Designing a minibinder against a bacterial DUF86 domain-containing protein

The site on this bacterial DUF86 domain-containing protein poses a problem of mixed chemistry. Its helices expose arginines and lysines beside acidic, polar and nonpolar groups, so a binder has to accommodate charges and cover hydrophobic surface in the same small area.

Target sequence: MNKQEVITYKLQPALVECEQHQRRLHSAWVEAKDFSYWTSDAQELNDDQVRTLDQLLFRFGKLQDAIGSRLLPATLQLVEEWQEHEPFLDKLNRAEKLGMLPSAQQWQMLRELRNQTAHEYPDQPERVKANLRRLLEQVPILEAAYRQLEDWARERIRTK

Starting binder, 64 residues in three helices: VTFDRLRYLASQAAQSPNPEVREGGEDQFDVISFVEFNIDDPGVQRGLMRAILAVLLRLLRRDQ

Co-folded model of the target and the binder:
Amino acid sequence: MNKQEVITYKLQPALVECEQHQRRLHSAWVEAKDFSYWTSDAQELNDDQVRTLDQLLFRFGKLQDAIGSRLLPATLQLVEEWQEHEPFLDKLNRAEKLGMLPSAQQWQMLRELRNQTAHEYPDQPERVKANLRRLLEQVPILEAAYRQLEDWARERIRTK
Amino acid sequence: VTFDRLRYLASQAAQSPNPEVREGGEDQFDVISFVEFNIDDPGVQRGLMRAILAVLLRLLRRDQ
Repeated sequence: MNKQEVITYKLQPALVECEQHQRRLHSAWVEAKDFSYWTSDAQELNDDQVRTLDQLLFRFGKLQDAIGSRLLPATLQLVEEWQEHEPFLDKLNRAEKLGMLPSAQQWQMLRELRNQTAHEYPDQPERVKANLRRLLEQVPILEAAYRQLEDWARERIRTK
Repeated sequence: VTFDRLRYLASQAAQSPNPEVREGGEDQFDVISFVEFNIDDPGVQRGLMRAILAVLLRLLRRDQ
């Protein structure tokens, strides 16, 4: 696949997809960060709050998956740094060295947090709340990683 | 047709000035990813094959 085909069929569609996930993630985050749930003794969420947190978790996962599976690989392919058979951690380390991501280790920790937060602990409501709060605090970190990669990729599209 | 080409089409729709077309395109990213993730499931494969065959048989109607 030549450079223009990577831009047209891989990179631009990945940018459009990620922008959608980021927009919906940010909207849910803005609403959720002000819930009294975080600063009160309450261990219950009303139905609207549950829907907002479900959207937050869903779009966090979707944005991260779209970056890891589509946006980052397409960006590496654009600059001829994609090696299909190398481990994903090595791809992350290369992306960090090229300035595409702030930290390969941070990326992996964000994914582990998302996986832990998807687990339910119905007999441990304090643990559920702590995990959700940690996820909420990490949304700006994920969004910053996305913006850095997006800016990097768009700059390279301009210099085709 | 590849999943890359399906995402390209979804991205074109998602950039439409028509709000209904734009929302439809945006929703297709999730659909495409669901199919891609589940394409190796035999139950999903059988359902897709049956749906595709049904569409093809309708297109081959005798009064075309």

Each mutant is built on the baseline, the best design so far, and is compared with it. Mutations are always in the binder. All structures and changes in binding here come from calculation, not experiment.

Mutant 1 is Arg5Glu+Phe29Met+Phe37Tyr+Arg62Ala. Arg5 in helix 1 rests on target Tyr9, and Phe29 in helix 2 covers target Val16 and Glu17, while Phe37 and Arg62 have no steady partner. Predicted binding is much weaker, and no reliable complex emerges. Trading a ring for a flexible methionine may loosen the packing, but the four mutations cannot be judged separately.

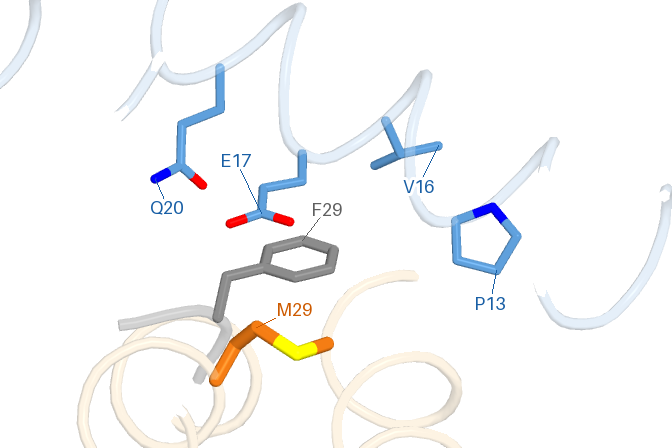
Phe29Met near target Val16 and Glu17, with the old side chain gray, the new one orange and target residues blue. These views use one predicted model apiece and draw its polar contacts as dashes; the discussion ignores those that don't recur across predictions.

Mutant 2 is Arg7Gln+Glu26Pro+Asp27Ala+Asp30Glu. Arg7 lies against a like charge, target Arg70. The three acids of helix 2 form salt bridges: Glu26 with target Arg23 and Arg24, Asp27 with target Arg24, and Asp30 with target Arg59. Predicted affinity falls sharply, and the binder's placement becomes uncertain. Losing two acids opposite the arginines is a plausible cause, as is proline, which lacks the amide hydrogen that helical bonding needs.

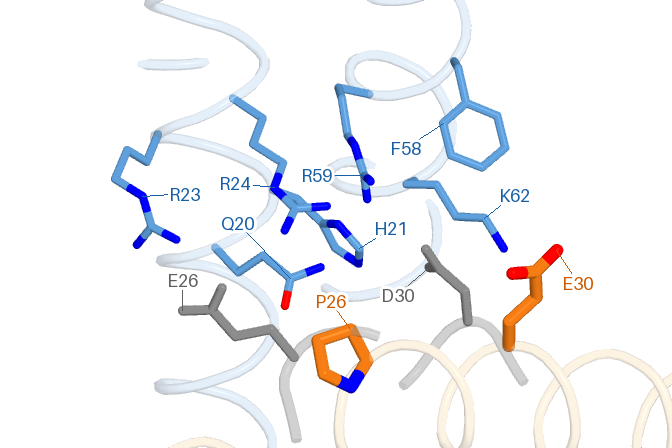
Asp30Glu and Glu26Pro with target Gln20, Arg23, Arg24 and Arg59.

Mutant 3 is Ser11Met+Gln15Tyr+Glu26Leu+Asp30Gln. Ser11 sits against target Pro13 and Val16, Gln15 also touches that valine, and Glu26 and Asp30 pair with the target's arginines. The calculation strongly disfavors this mutant and finds no convincing pose. Neutral side chains cannot keep the salt bridges, and the larger residues in helix 1 may crowd the valine.

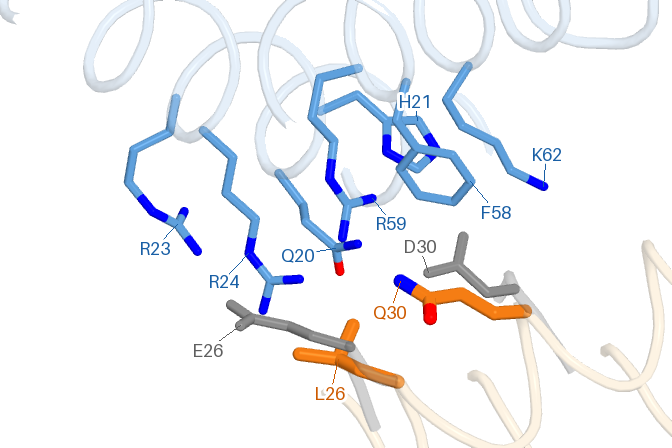
Asp30Gln and Glu26Leu facing target Arg23, Arg24 and Arg59.

Mutant 4 is Asp30Tyr alone, replacing the acid in helix 2 that pairs with target Arg59. Predicted affinity increases. Tyr30 hydrogen-bonds to that arginine and lays its ring against target His21 and Phe58, although binder Asp27 loses its salt bridge to target Arg24. The added packing apparently outweighs the lost charge pairs. Tyr30 enters the baseline.

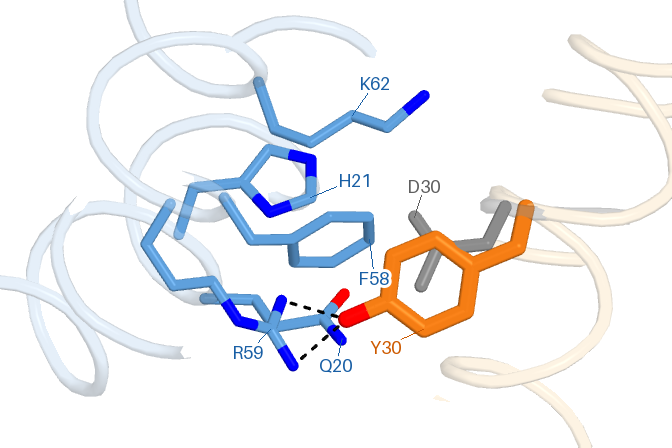
Asp30Tyr among target His21, Phe58 and Arg59.

Mutant 5 is Tyr8His+Glu26Asp. Tyr8 in helix 1 covers target Thr8 and Tyr9, while Glu26 leans on target Gln20 and pairs with Arg23 and Arg24. The mutant ranks far lower, with no dependable binding mode. Both changes look conservative, but histidine is smaller and more polar than tyrosine, and aspartate is one methylene shorter than glutamate. Either could leave a contact out of reach.

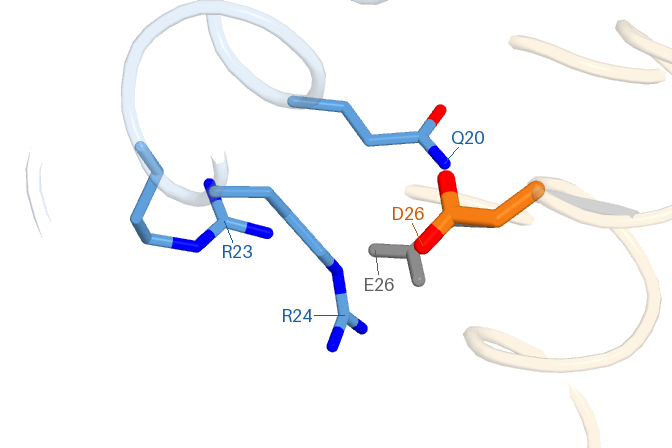
Glu26Asp beside target Gln20, Arg23 and Arg24.

Mutant 6 is Ser11Ala+Phe37Asp. Ser11 touches target Pro13 and Val16, and Phe37 in helix 2 only grazes target Arg70. Predicted binding is stronger. Ala11 keeps the serine's partners, while Asp37 has no steady one. Alanine favors helices and spares a hydroxyl from a nonpolar patch, and aspartate may suit the generally basic surroundings, but their shares are unknown. Both are carried forward.

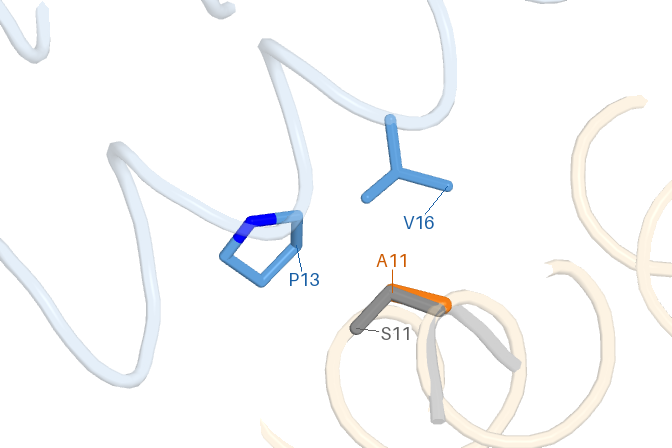
Ser11Ala against target Pro13 and Val16.

Mutant 7 is Arg7Tyr+Phe29Leu. Arg7 still meets target Arg70, and Phe29 spans target Val16 and Glu17. Predicted affinity decreases greatly. Tyr7 lies along the target arginine and hydrogen-bonds to it, but Leu29 reaches only the glutamate, and binder Arg5 leaves target Tyr9. Lost packing may contribute, though these contacts hardly explain so large a drop.

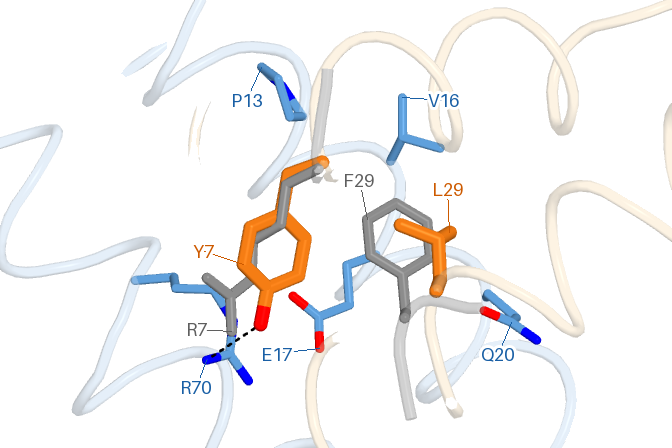
Arg7Tyr and Phe29Leu with target Val16, Glu17 and Arg70.

Mutant 8 is Arg7Tyr+Phe29Leu+Tyr30Asp+Gln45Arg. Arg7 and Phe29 begin with the contacts just described, Tyr30 now rests on target Phe58 and Lys62, and Gln45 in helix 3 has no steady partner. This combination is favored by the calculation, and all four mutations join the baseline. Tyr7, Leu29 and Arg5 behave as in mutant 7. The restored Asp30 pairs with target Arg59 and hydrogen-bonds to target Gln20. Binder Ser33 gains a hydrogen bond to target Lys62, and binder Glu36 a salt bridge to target Arg70. Only positions 30 and 45 distinguish this design from mutant 7, and Arg45 makes no steady contact, so Asp30 is the likelier cause. Perhaps its smaller size lets helix 2 settle differently beside Leu29. A residue's value can depend on its neighbors.

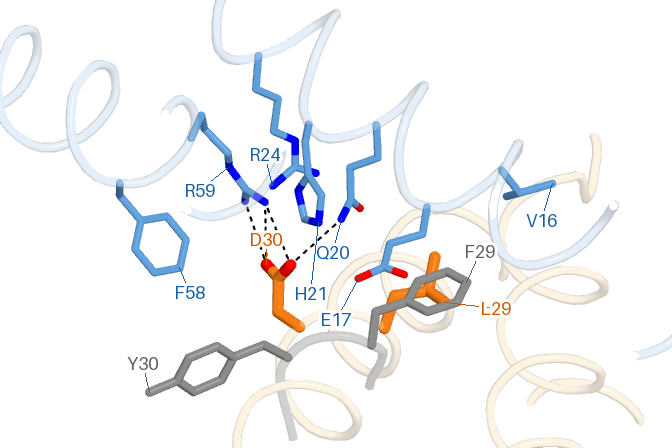
Tyr30Asp and Phe29Leu near target Glu17, Gln20 and Arg59.

Mutant 9 is Asn38Gln, at a helix 2 position with no steady target contact. Predicted binding is essentially unchanged. Gln38 finds no partner either, so lengthening the amide seems to matter little. The baseline keeps Asn38.

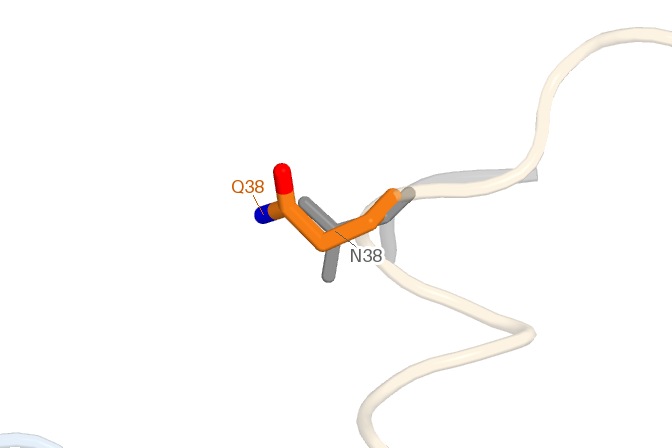
Asn38Gln, with no target residue near enough to draw.

Mutant 10 is Glu26Arg+Glu36Met. Glu26 pairs with target Arg23 and Arg24, and Glu36 with target Arg70. Predicted affinity falls steeply, and the binder adopts a different pose. Arg26 has no steady partner, while Met36 lies on target Asp54, Gln55 and Phe58. Reversing one charge and removing another probably releases the salt bridges that orient helix 2.

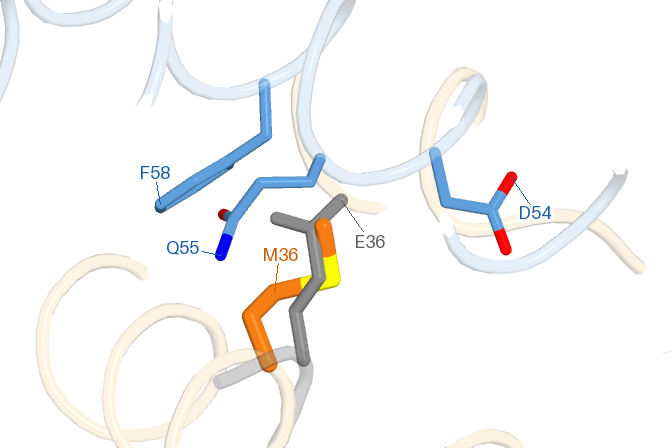
Glu36Met with target Asp54, Gln55 and Phe58.

Mutant 11 is Ala11Glu+Gln15Met+Leu29Ile+Asp30Ser. Ala11 and Gln15 share target Val16, Leu29 touches target Glu17, and Asp30 engages target Gln20 and Arg59. Predicted binding is far weaker, and no trustworthy pose remains. Glu11 would push a charge into a nonpolar patch, and Ser30 cannot form a salt bridge, though neither effect is isolated.

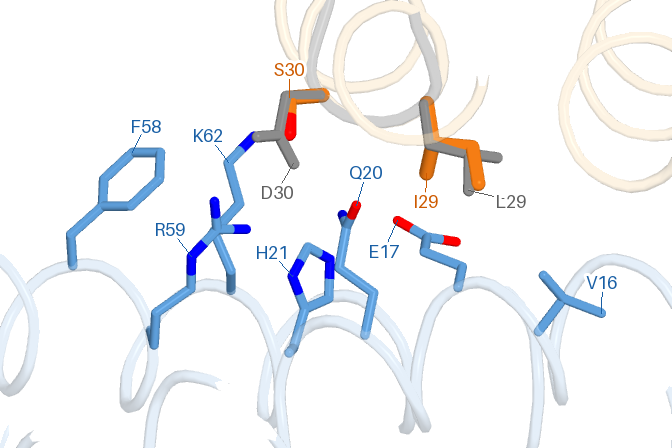
Asp30Ser and Leu29Ile near target Glu17, Gln20 and Arg59.

Mutant 12 is Arg22Lys, in helix 2, where the arginine has no steady contact with the target. It ranks about level with the baseline and is not kept. Lys22 comes near target Arg23, and binder Glu26 near target Glu19. These like charges seem to cost little, perhaps because water screens them.

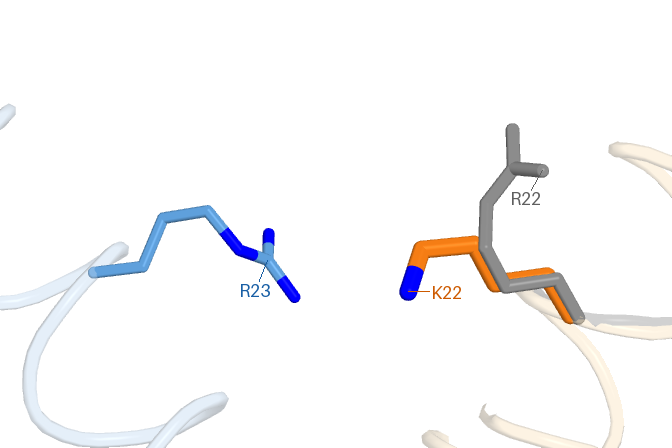
Arg22Lys beside target Arg23.

Mutant 13 is Arg5Lys. Arg5 in helix 1 has been off target Tyr9 since mutant 8. Predicted affinity holds steady. Lys5 also lacks a partner and preserves the charge, which probably explains the indifference. Arg5 stays.

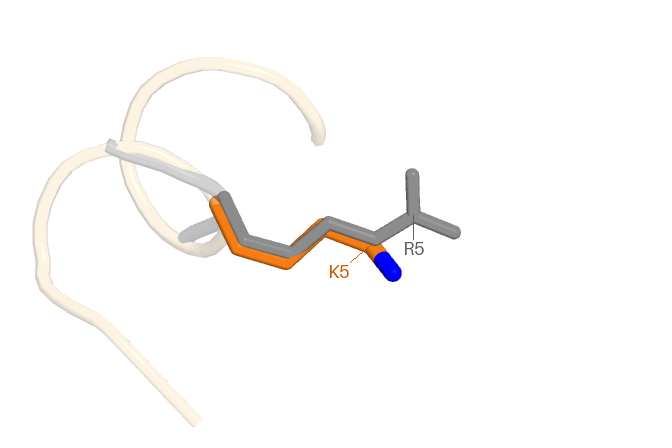
Arg5Lys, with no target residue within drawing range.

Mutant 14 is Ala54Glu, at a helix 3 position with no steady target contact. The calculation shows no clear preference, so Ala54 remains. Glu54 does not engage the target, suggesting that an extra acid helps little unless it is placed near a partner.

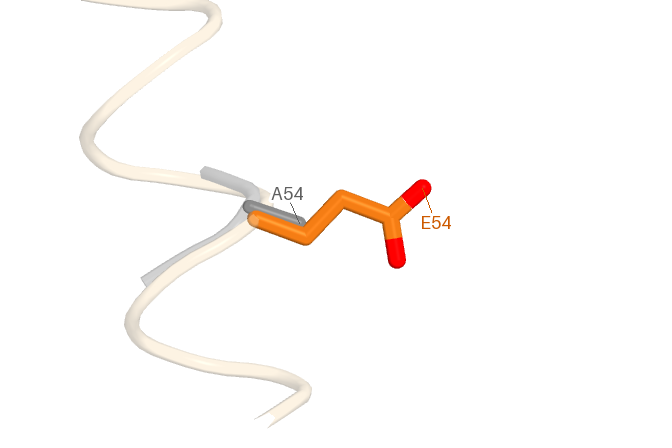
Ala54Glu, with no target residue close enough to show.

Mutant 15 is Asp30Glu+Phe34Tyr. Asp30 contacts target Gln20 and Arg59, and Phe34 just brushes target Lys62. Predicted affinity decreases. Glu30 pairs with both Arg24 and Arg59 of the target but loses the hydrogen bond to Gln20, and Tyr34 has no steady contact. An extra salt bridge is thus no guarantee of improvement. The shorter acid may fit better, although Tyr34 could also be responsible.

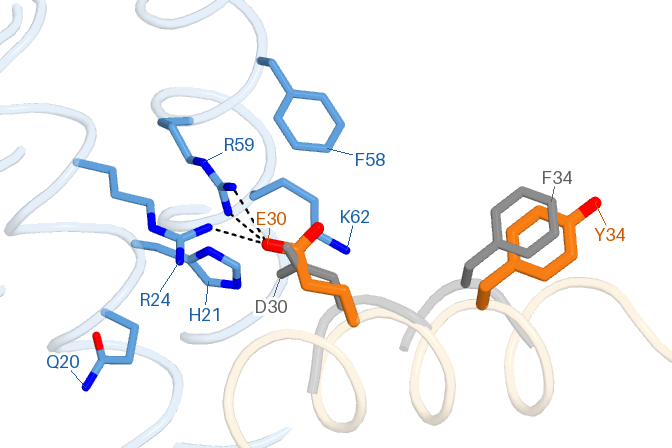
Asp30Glu and Phe34Tyr with target Gln20, Arg24, Arg59 and Lys62.

Mutant 16 is Ala14Glu+Glu26Asp+Asp27Ser+Asp30Ser. Ala14 lightly touches target Val16, Asp27 now has no steady partner, and Glu26 and Asp30 hold the target's Arg23, Arg24 and Arg59. The mutant is heavily disfavored by the calculation, which cannot place it reliably. Shortening one paired acid and removing the other probably undermines the grip of helix 2.

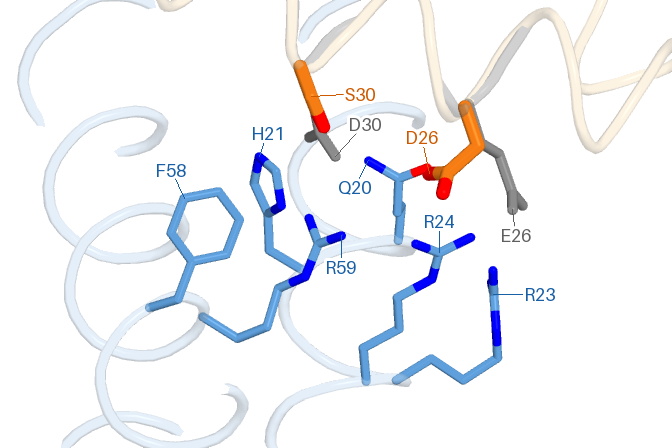
Asp30Ser and Glu26Asp opposite target Arg23, Arg24 and Arg59.

Mutant 17 is Tyr8His+Ser33Leu. Tyr8 covers target Thr8 and Tyr9, and Ser33 hydrogen-bonds to target Lys62. Predicted binding weakens greatly, leaving no well-defined complex. Tyr8His also appears in mutant 5, which casts suspicion on it, but leucine adds bulk and cannot keep the serine's hydrogen bond.

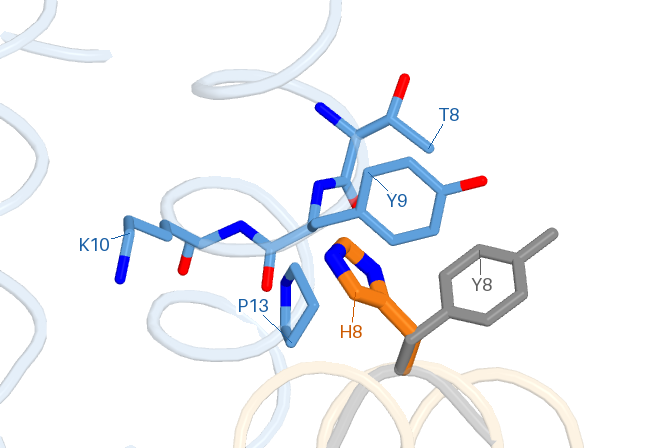
Tyr8His next to target Thr8 and Tyr9.

Mutant 18 is Tyr7Leu+Ala11Leu+Ala14Lys+Glu36Gly. Tyr7 and Glu36 both engage target Arg70, Ala11 fits against target Pro13 and Val16, and Ala14 skims that valine. It ranks much lower, and its pose is unresolved. The mutations remove both polar partners of the arginine, may overfill the nonpolar patch, and put a flexible glycine in helix 2. Any of these could contribute.

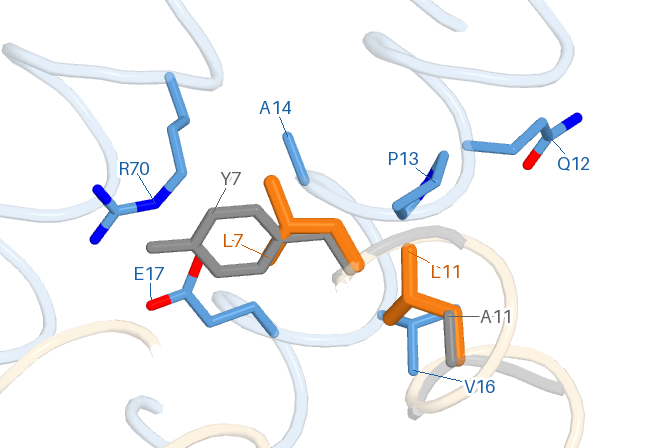
Tyr7Leu and Ala11Leu with target Pro13, Val16 and Arg70.

The best design overall is mutant 8, which differs from the start by Arg7Tyr+Ser11Ala+Phe29Leu+Phe37Asp+Gln45Arg. Its predicted binding is far stronger than the starting binder's, and its interface is modelled with confidence, although binder Asp37 lies near a like charge, target Asp65.

Final sequence: VTFDRLYYLAAQAAQSPNPEVREGGEDQLDVISFVEDNIDDPGVRRGLMRAILAVLLRLLRRDQ

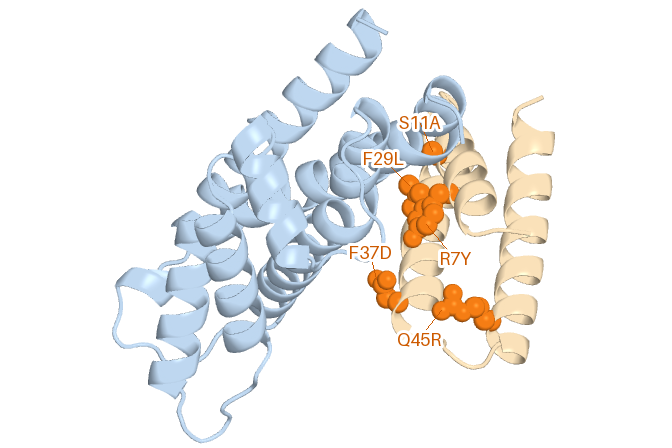
The final complex, with the target pale blue, the binder pale orange and side chains that differ from the start as orange spheres.

The predictions favor a binder whose first two helices carry the interface. On helix 1, they favor an acid at position 4 for target Lys10, tyrosine at 7 for target Arg70, and tyrosine at 8 over target Thr8 and Tyr9. Target Pro13 and Val16 appear to suit a small residue such as alanine at 11, with Gln15 alongside.

On helix 2, the favored pattern is glutamate at 26 for target Arg23 and Arg24, serine at 33 for target Lys62, and glutamate at 36 for target Arg70. Position 30 needs a partner for target Arg59: tyrosine is favored in the starting background, and aspartate in the design with Tyr7, Leu29 and Arg45. Leu29 supplies packing against target Glu17.

The calculations argue against shortening, neutralizing or reversing Glu26, putting bulk or charge at 11, using histidine at 8, and combining Tyr7 and Leu29 with Tyr30. These warnings come from combined mutations, so they are less certain for any single residue. The substitutions tried alone at 5, 22, 38 and 54 leave predicted affinity about the same.